A minibinder for a CVNH domain-containing protein

The surface our binder covers is the exposed edge of a β-strand, together with a neighbouring patch of aromatic side chains and acidic loops. It belongs to a CVNH domain-containing protein from Rhodobacterales. Every structure here is a model, and every effect on binding is computed from those models rather than measured.

Target sequence: MKTILALGFVAAATAASADGYGFRTPSGNIYCNGSVEADEILCSIVERSGPPAAPDSGACPAVWGHHVRLDRNGPAQIICGPPPRKSSYSDVADYGVSARFGQIACRSEKTGLQCENPAGHGFLLSRAAQRIW

Starting binder, 72 residues: MEEKTGVLEITVPMKKTKDIKKEAEKMRKKQLKRAKERNKGKNVTIKVELKIEDVGKGNVKAIFKIIRRKKQ

Backbone model:
């Protein structure tokens, strides 16, 4: 008896980061792509400690806790994604630099990369701590 | 004529930037190149406008307005 398991592949909803600004923190441990047209940012962290900032529902077939998305309106979301690698983006957000991608505001500090939207939601990424709100 | 605009703002301390105008123009050209690549094959024109503002407390803001306009 031949069982053909035709699982529909869920195409990972890739952020429309094609129009975005790719950048990294000085070490490259955190990298982001911000879309000014879509008012959203997707960031990834390579090395991190502690539990994920939000629990995995058990549905992630890849890596959980390393990728975060923030758009104009909603809470920051941990998303399922591939294993991250240290970024070679040429644009470095040096410590003390801030940027705004449409309505999303980010700040690079030695203590981590923090982004917030106008609704007061955001995230903090650092090796030591990852928080969403 | 349909037009879409995205805004990127970058704020840096003046003391950390040797030549803000030169660095901002370099970024403007990069954003223009990226926007053209994203829209290759589409019937649109792309422009990136740059404005530099002193925002006080030793900081300068570079504002990049990325404009996509549909061709007639």
């Amino acid at each position: 008896m031949k069982t053909i398991l035709a699982l529909g592949f869920v195409a990972a909803a890739t952020a429309a980061s094609a129009d975005g600004y790719g950048f990294r923190t000085p070490s490259g441990n955190i990298y982001c792509n911000g879309s000014v047209e879509a008012d959203e940012i997707l960031c990834s962290i390579v090395e991190r400690s502690g539990p994920p900032a939000a629990p995995d529902s058990g549905a992630c077939p890849a890596v959980w806790g390393h990728h975060v998305r923030l758009d104009r309106n909603g809470p920051a979301q941990i998303i399922c994604g591939p294993p991250p690698r240290k970024s070679s983006y040429s644009d470095v957000a040096d410590y003390g630099v801030s940027a705004r991608f449409g309505q999303i505001a980010c700040r690079s500090e030695k203590t981590g990369l923090q982004c917030e939207n106008p609704a007061g939601h955001g995230f903090l990424l650092s090796r030591a701590a990852q928080r969403i709100w | 004529m349909e037009e879409k605009t995205g805004v990127l703002e970058i704020t840096v301390p003046m003391k950390k930037t040797k030549d803000i105008k030169k660095e901002a123009e370099k970024m403007r050209k990069k954003q223009l190149k990226r926007a053209k690549e994203r829209n290759k094959g589409k019937n649109v024109t792309i422009k990136v406008e740059l404005k530099i503002e002193d925002v006080g407390k030793g900081n300068v803001k570079a504002i990049f307005k990325i404009i996509r306009r549909k061709k007639q």

The binder's first strand pairs with the target's edge through backbone hydrogen bonds to Ser98, Arg100 and Gly102, while its helix lies over target Tyr21. Edits always name binder residues. Each mutant is compared with the parent, the best design so far.

Is predicted binding increased, decreased or unchanged by Val7Gln + Lys30Thr + Gln31Phe + Arg38Ala?

Result: Decreased. On the strand, Gln7 keeps the backbone bond to target Gly102. On the helix, Phe31 packs against target Tyr21, but Thr30 loses the salt bridge to Asp91, and Ala38 trades a hydrogen bond to Asp19 for contact with Ala18. The pose shifts, and binder Arg68 pairs with target Glu37. No single edit can be blamed.

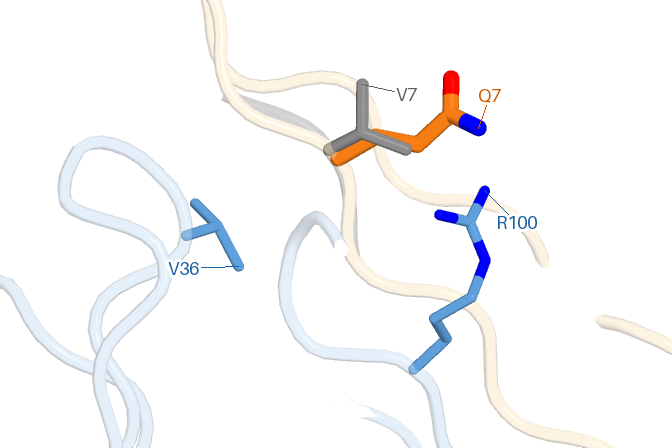
Val7Gln near target Val36 and Arg100, with the old side chain gray, the new one orange and target residues blue. Only one of the repeated predictions is pictured each time, with dashes for its possible hydrogen bonds; only those that persist from model to model count as bonds in the text.

What is your verdict on Thr11Ile: a help, a hindrance or neither?

Result: A predicted hindrance. Both residues make the same backbone bond from the strand to target Ser98, so the contacts do not explain the loss.

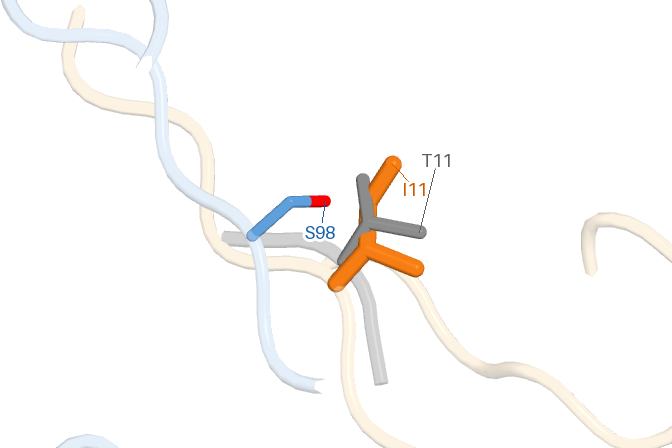
Thr11Ile beside target Ser98.

Does Arg38Val leave predicted affinity intact?

Result: Yes, more or less. The helix gives up its packing and hydrogen bond at target Asp19, and valine only grazes Ser17 and Ala18. Binder Gln31 settles against target Tyr21 and binder Arg68 pairs with Glu37, which may compensate. The parent stays.

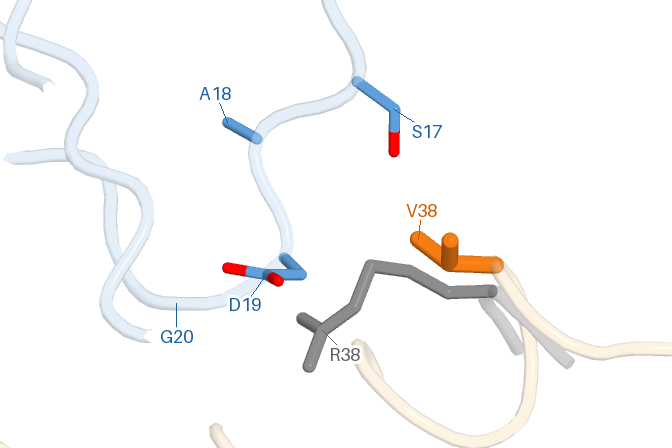
Arg38Val with target Ser17, Ala18, Asp19 and Gly20.

How would you classify binding after Gln31Leu: increased, decreased or unchanged?

Result: Increased, in the prediction. Glutamine only brushes target Tyr21, and leucine makes no steady contact here, so the contacts offer no explanation. Leucine may simply support the helix better. This mutant becomes the parent.

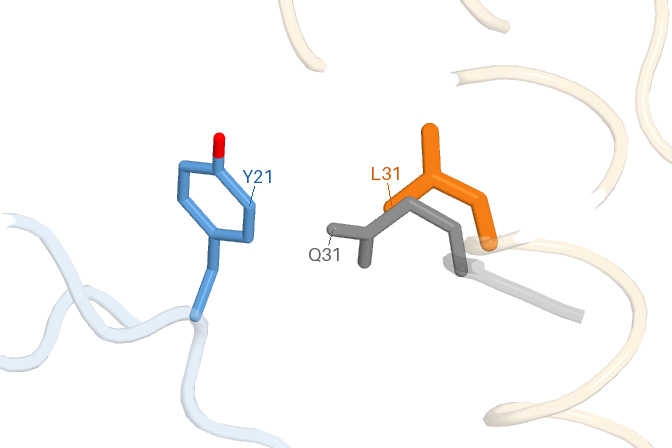
Gln31Leu near target Tyr21.

Is Val7Tyr + Thr11Ser + Lys16Trp + Arg68Asn a help, a hindrance or neither?

Result: A large hindrance, as modelled. In the parent, Val7 and Thr11 bond to the target's strand, while loop residue Lys16 and third-strand Arg68 form salt bridges with target Asp94 and Glu37. The mutant cannot be placed reliably, so we cannot tell which change matters.

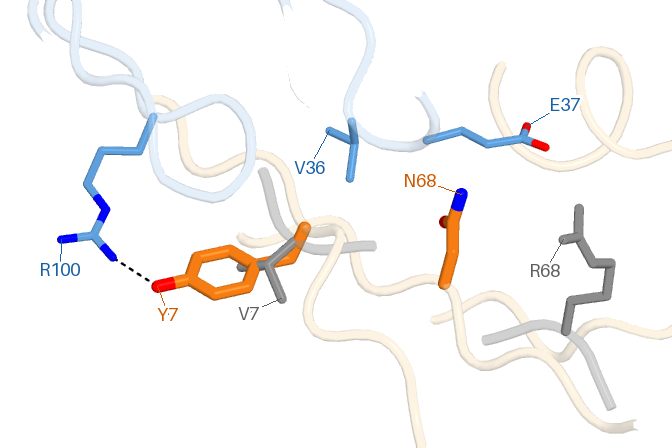
Val7Tyr and Arg68Asn with target Val36, Glu37 and Arg100.

Is affinity expected to survive Asn39His?

Result: Yes, it is predicted to be about the same. Neither side chain at this helix position holds a steady contact with the target, and the edit is not kept.

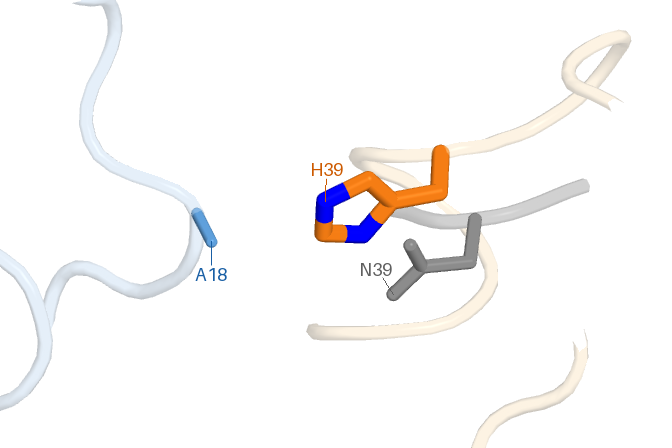
Asn39His near target Ala18.

Does Leu8Asp + Val12Ile + Lys16Asn + Arg38Tyr increase binding, decrease it or leave it unchanged?

Result: Predicted binding decreases. Leu8 packs on target Phe101, whereas Asp8 turns to Arg100 for a salt bridge and a backbone bond, and also bonds to Gly102. Ile12 still meets target Val97, Asn16 lets go of Asp94 and Tyr95, and Tyr38 moves onto Gly20.

The pose shifts: binder Val7 swaps its Gly102 bond for packing on Phe101, and binder Met27 leaves Tyr21. A new salt bridge, then, need not mean a better interface.

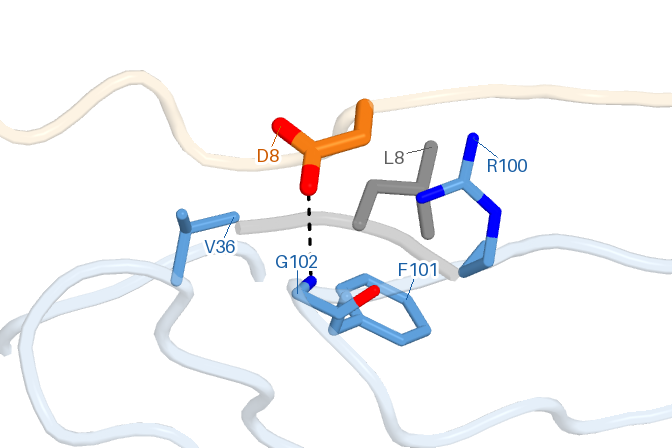
Leu8Asp with target Val36, Arg100, Phe101 and Gly102.

Would you call Glu9Arg a help, a hindrance or neither?

Result: A hindrance, by prediction. Glu9, on the strand, packs against target Arg100 and pairs with its charge. Arginine keeps only the backbone bond, and like charges probably repel. In the shifted pose, binder Arg38 gains target Tyr21 and Asp91, but the Val7 bond to Gly102, the Lys16 bridge to Asp94 and the Met27 packing on Tyr21 all go.

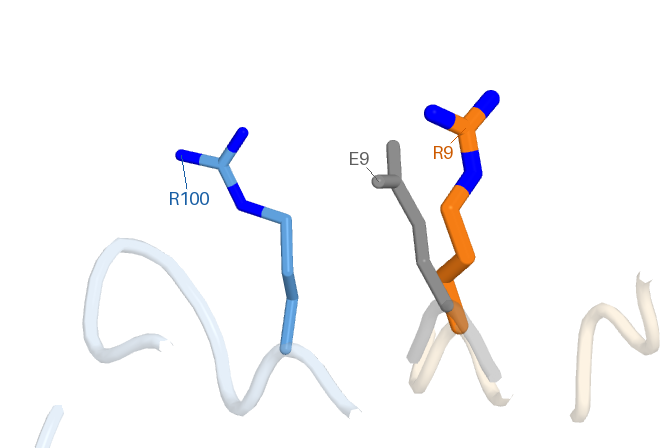
Glu9Arg beside target Arg100.

Does Glu9Gln + Arg38Glu leave affinity intact?

Result: No, predicted affinity drops sharply. Gln9 keeps the backbone bond and packing at target Arg100 but cannot form the salt bridge. Glu38 loses target Ala18 and sits against Asp19, acid beside acid. Both changes look electrostatically unfavourable, though we cannot divide the cost between them.

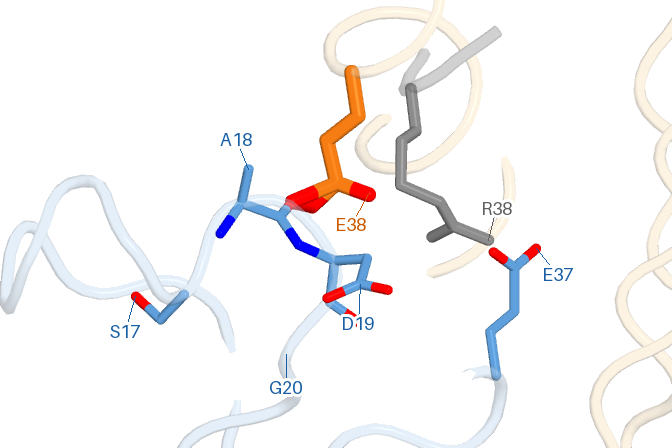
Arg38Glu with target Ser17, Ala18, Asp19, Gly20 and Glu37.

Where does Leu8Phe + Lys16Arg put binding: up, down or unchanged?

Result: Far down, in the model. The parent's Leu8 rests on target Phe101 and its Lys16 holds Asp94 and Tyr95, but the mutant has no trustworthy pose. Since arginine preserves the charge, the bulkier ring at position 8 is a plausible suspect, though it is not tested alone.

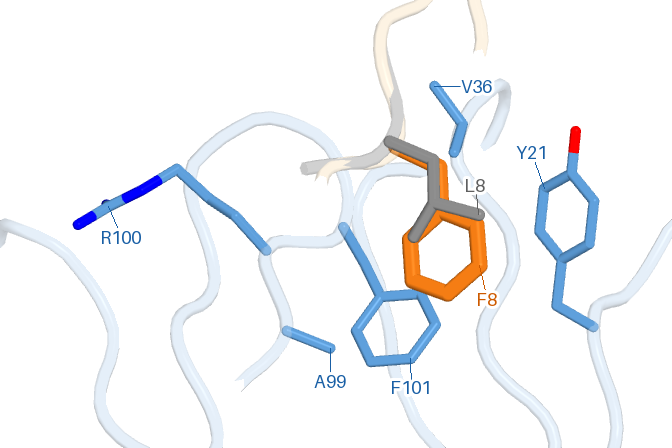
Leu8Phe with target Tyr21, Val36, Ala99, Arg100 and Phe101.

Your verdict on Pro13Thr + Arg34Glu: help, hindrance or neither?

Result: A severe predicted hindrance. In the parent, strand residue Pro13 packs on target Gly96, and helix residue Arg34 lightly touches Tyr21 and Asp91. The mutant finds no dependable placement. Losing proline's rigidity or bringing an acid near Asp91 could each contribute.

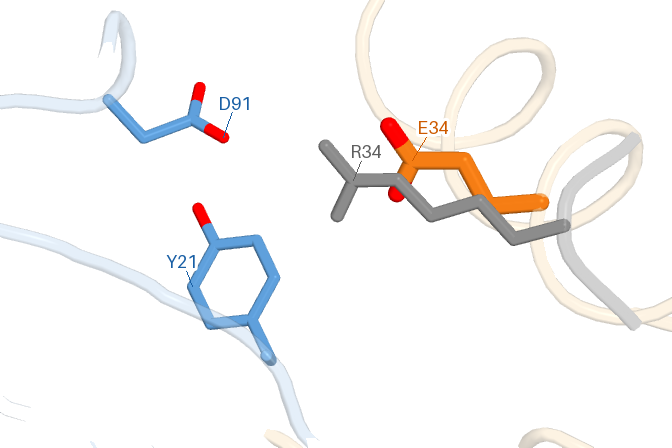
Arg34Glu, laid onto the parent's pose, with target Tyr21 and Asp91.

Does affinity come through Met27Ile + Arg34Ile unchanged?

Result: No, predicted affinity actually increases. Ile27 packs on target Tyr21 as methionine did, and Ile34 turns arginine's glancing contact into packing on Gly20 and Tyr21. Binder Leu8 also gains target Val36, and binder Thr5 packs and hydrogen-bonds with Glu37. Nonpolar helix residues seem to suit the tyrosine ring, although the credit belongs to the pair. Both edits enter the parent.

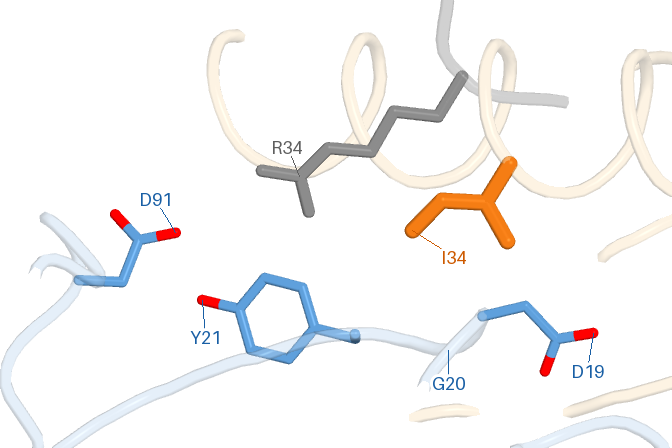
Arg34Ile with target Asp19, Gly20, Tyr21 and Asp91.

With Thr5Val + Lys16Leu + Asn39His + Lys61Arg, is binding increased, decreased or unchanged?

Result: Increased, as computed. Val5, on the first strand, keeps its packing on target Glu37 without threonine's hydrogen bond, while His39 now packs and bonds there. Leu16 gives up the Asp94 salt bridge and the Tyr95 bond, only skimming those residues and Val97. Position 61, on the third strand, has no steady contact either way.

His39 made little difference alone in an earlier parent, so we cannot assume it drives this gain. All four edits are carried forward.

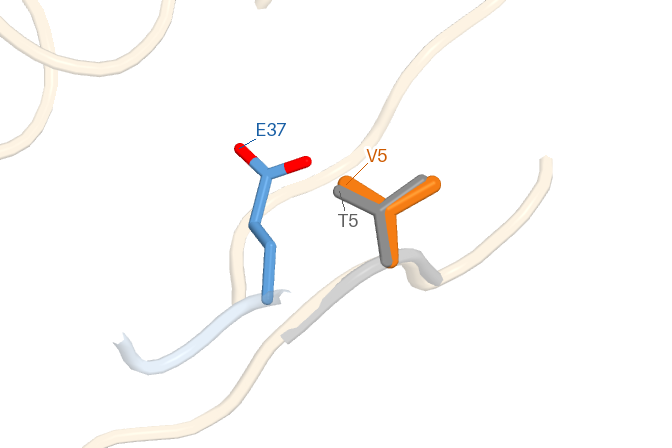
Thr5Val beside target Glu37.

Does Val12Ala + Ile34Val + Ala35Val + Arg38Ala help, hinder or do neither?

Result: It is predicted to hinder. Ala12 hardly reaches target Val97, Val34 slips from Tyr21 toward Asp19 while keeping Gly20, and Val35, like alanine, just grazes Glu37. Ala38 exchanges this parent's salt bridge with Glu37 for packing on Ala18 and Asp19. Binder Leu8 loses target Val36 too. Together, the shorter side chains probably leave the interface looser.

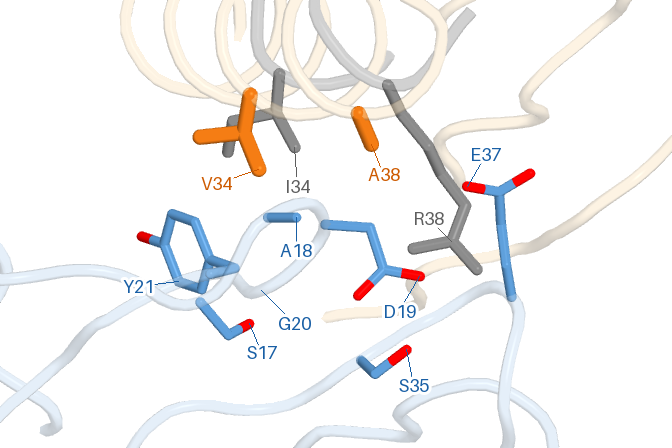
Arg38Ala and Ile34Val with target Ala18, Asp19, Gly20, Tyr21 and Glu37.

Is affinity preserved with Val7Leu + Ile63Thr?

Result: Yes, predicted affinity is essentially intact. Leu7 retains the backbone bond to target Gly102 and adds one to Val36, with no evident benefit. Position 63, on the third strand, makes no lasting contact before or after. The parent stays.

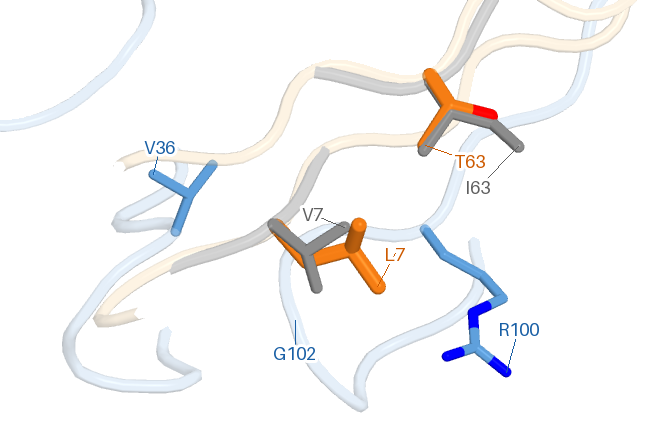
Val7Leu and Ile63Thr with target Val36, Arg100 and Gly102.

Is binding raised, lowered or unchanged by Leu8Glu + Glu9Asp + Leu31Tyr + Ile66Thr?

Result: Greatly lowered, in the prediction, with no reliable pose. In this parent, Leu8 nestles among target Tyr21, Val36 and Phe101, Glu9 pairs with Arg100, Leu31 now packs on Tyr21, and third-strand Ile66 brushes Val36 and Glu37. Putting a charge into the nonpolar cluster is probably costly, but the other edits cloud the reading.

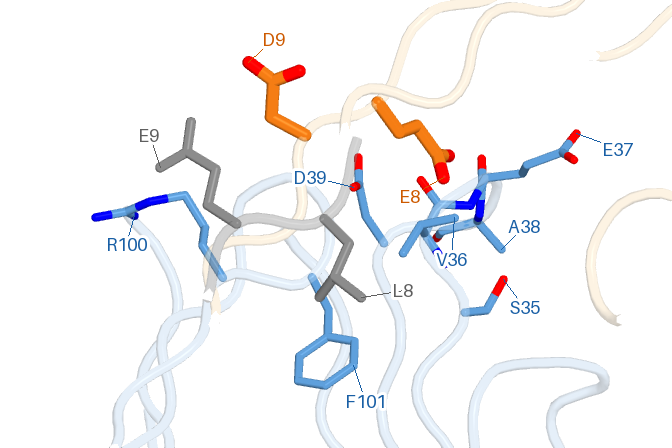
Leu8Glu and Glu9Asp, laid onto the parent's pose, with target Val36, Glu37, Arg100 and Phe101.

What do you make of Leu8Asn: a help, a hindrance or neither?

Result: A large predicted hindrance. The leucine that packs on target Tyr21, Val36 and Phe101 becomes a polar residue of similar size, and the model can no longer place the binder with confidence. Because the edit stands alone, the loss traces to position 8. Taken with the aspartate, glutamate and phenylalanine mutants, it suggests a site that needs both nonpolar character and the right shape.

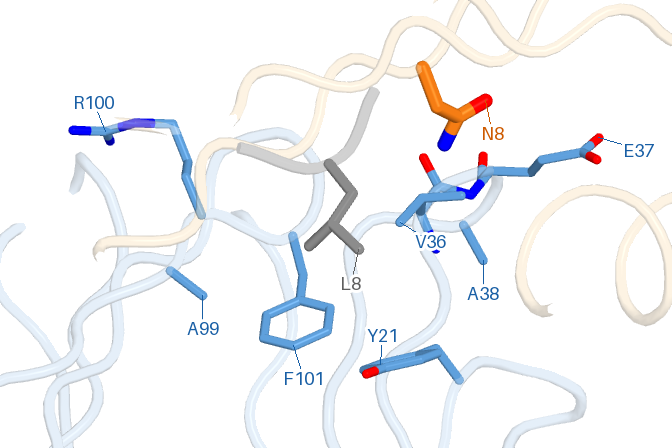
Leu8Asn, laid onto the parent's pose, with target Tyr21, Val36, Arg100 and Phe101.

The best design overall carries Thr5Val + Lys16Leu + Met27Ile + Gln31Leu + Arg34Ile + Asn39His + Lys61Arg. It is predicted to bind far better than the starting binder, and its interface is modelled with confidence.

Final binder: MEEKVGVLEITVPMKLTKDIKKEAEKIRKKLLKIAKERHKGKNVTIKVELKIEDVGKGNVRAIFKIIRRKKQ

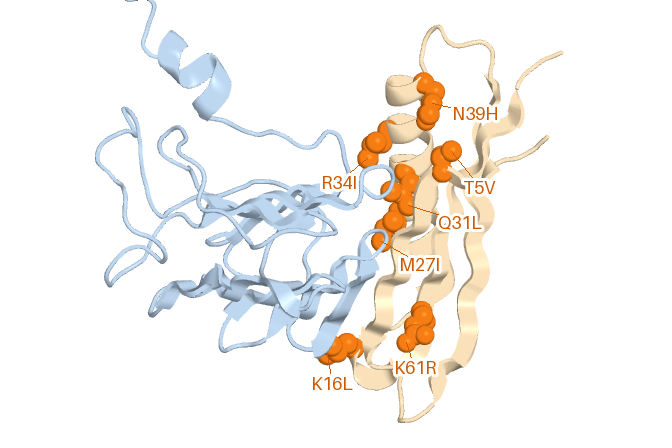
The final complex, with the target pale blue, the binder pale orange and side chains that differ from the start as orange spheres.

So what does this target want? The predictions favour a binder strand whose positions 7, 9 and 11 pair with the backbone of target Gly102, Arg100 and Ser98. Along it, they favour leucine at 8 against Tyr21, Val36 and Phe101, glutamate at 9 opposite Arg100, and threonine over isoleucine at 11. Binder Val12 and Pro13 continue the packing over target Val97 and Gly96.

On the helix, the predictions favour aliphatic side chains at 27, 31 and 34 around target Tyr21, with basic or hydrogen-bonding residues facing the acidic loops: Lys30 at target Asp91, and Arg38 and His39 at Glu37. Not every salt bridge seems necessary, since the best design does without the one from position 16.

They disfavour a polar or charged residue at 8 and a positive charge at 9. With less certainty, because those edits came in groups, they also argue against an aromatic ring at 8, acids at 34 or 38, and smaller side chains at 12 and 34.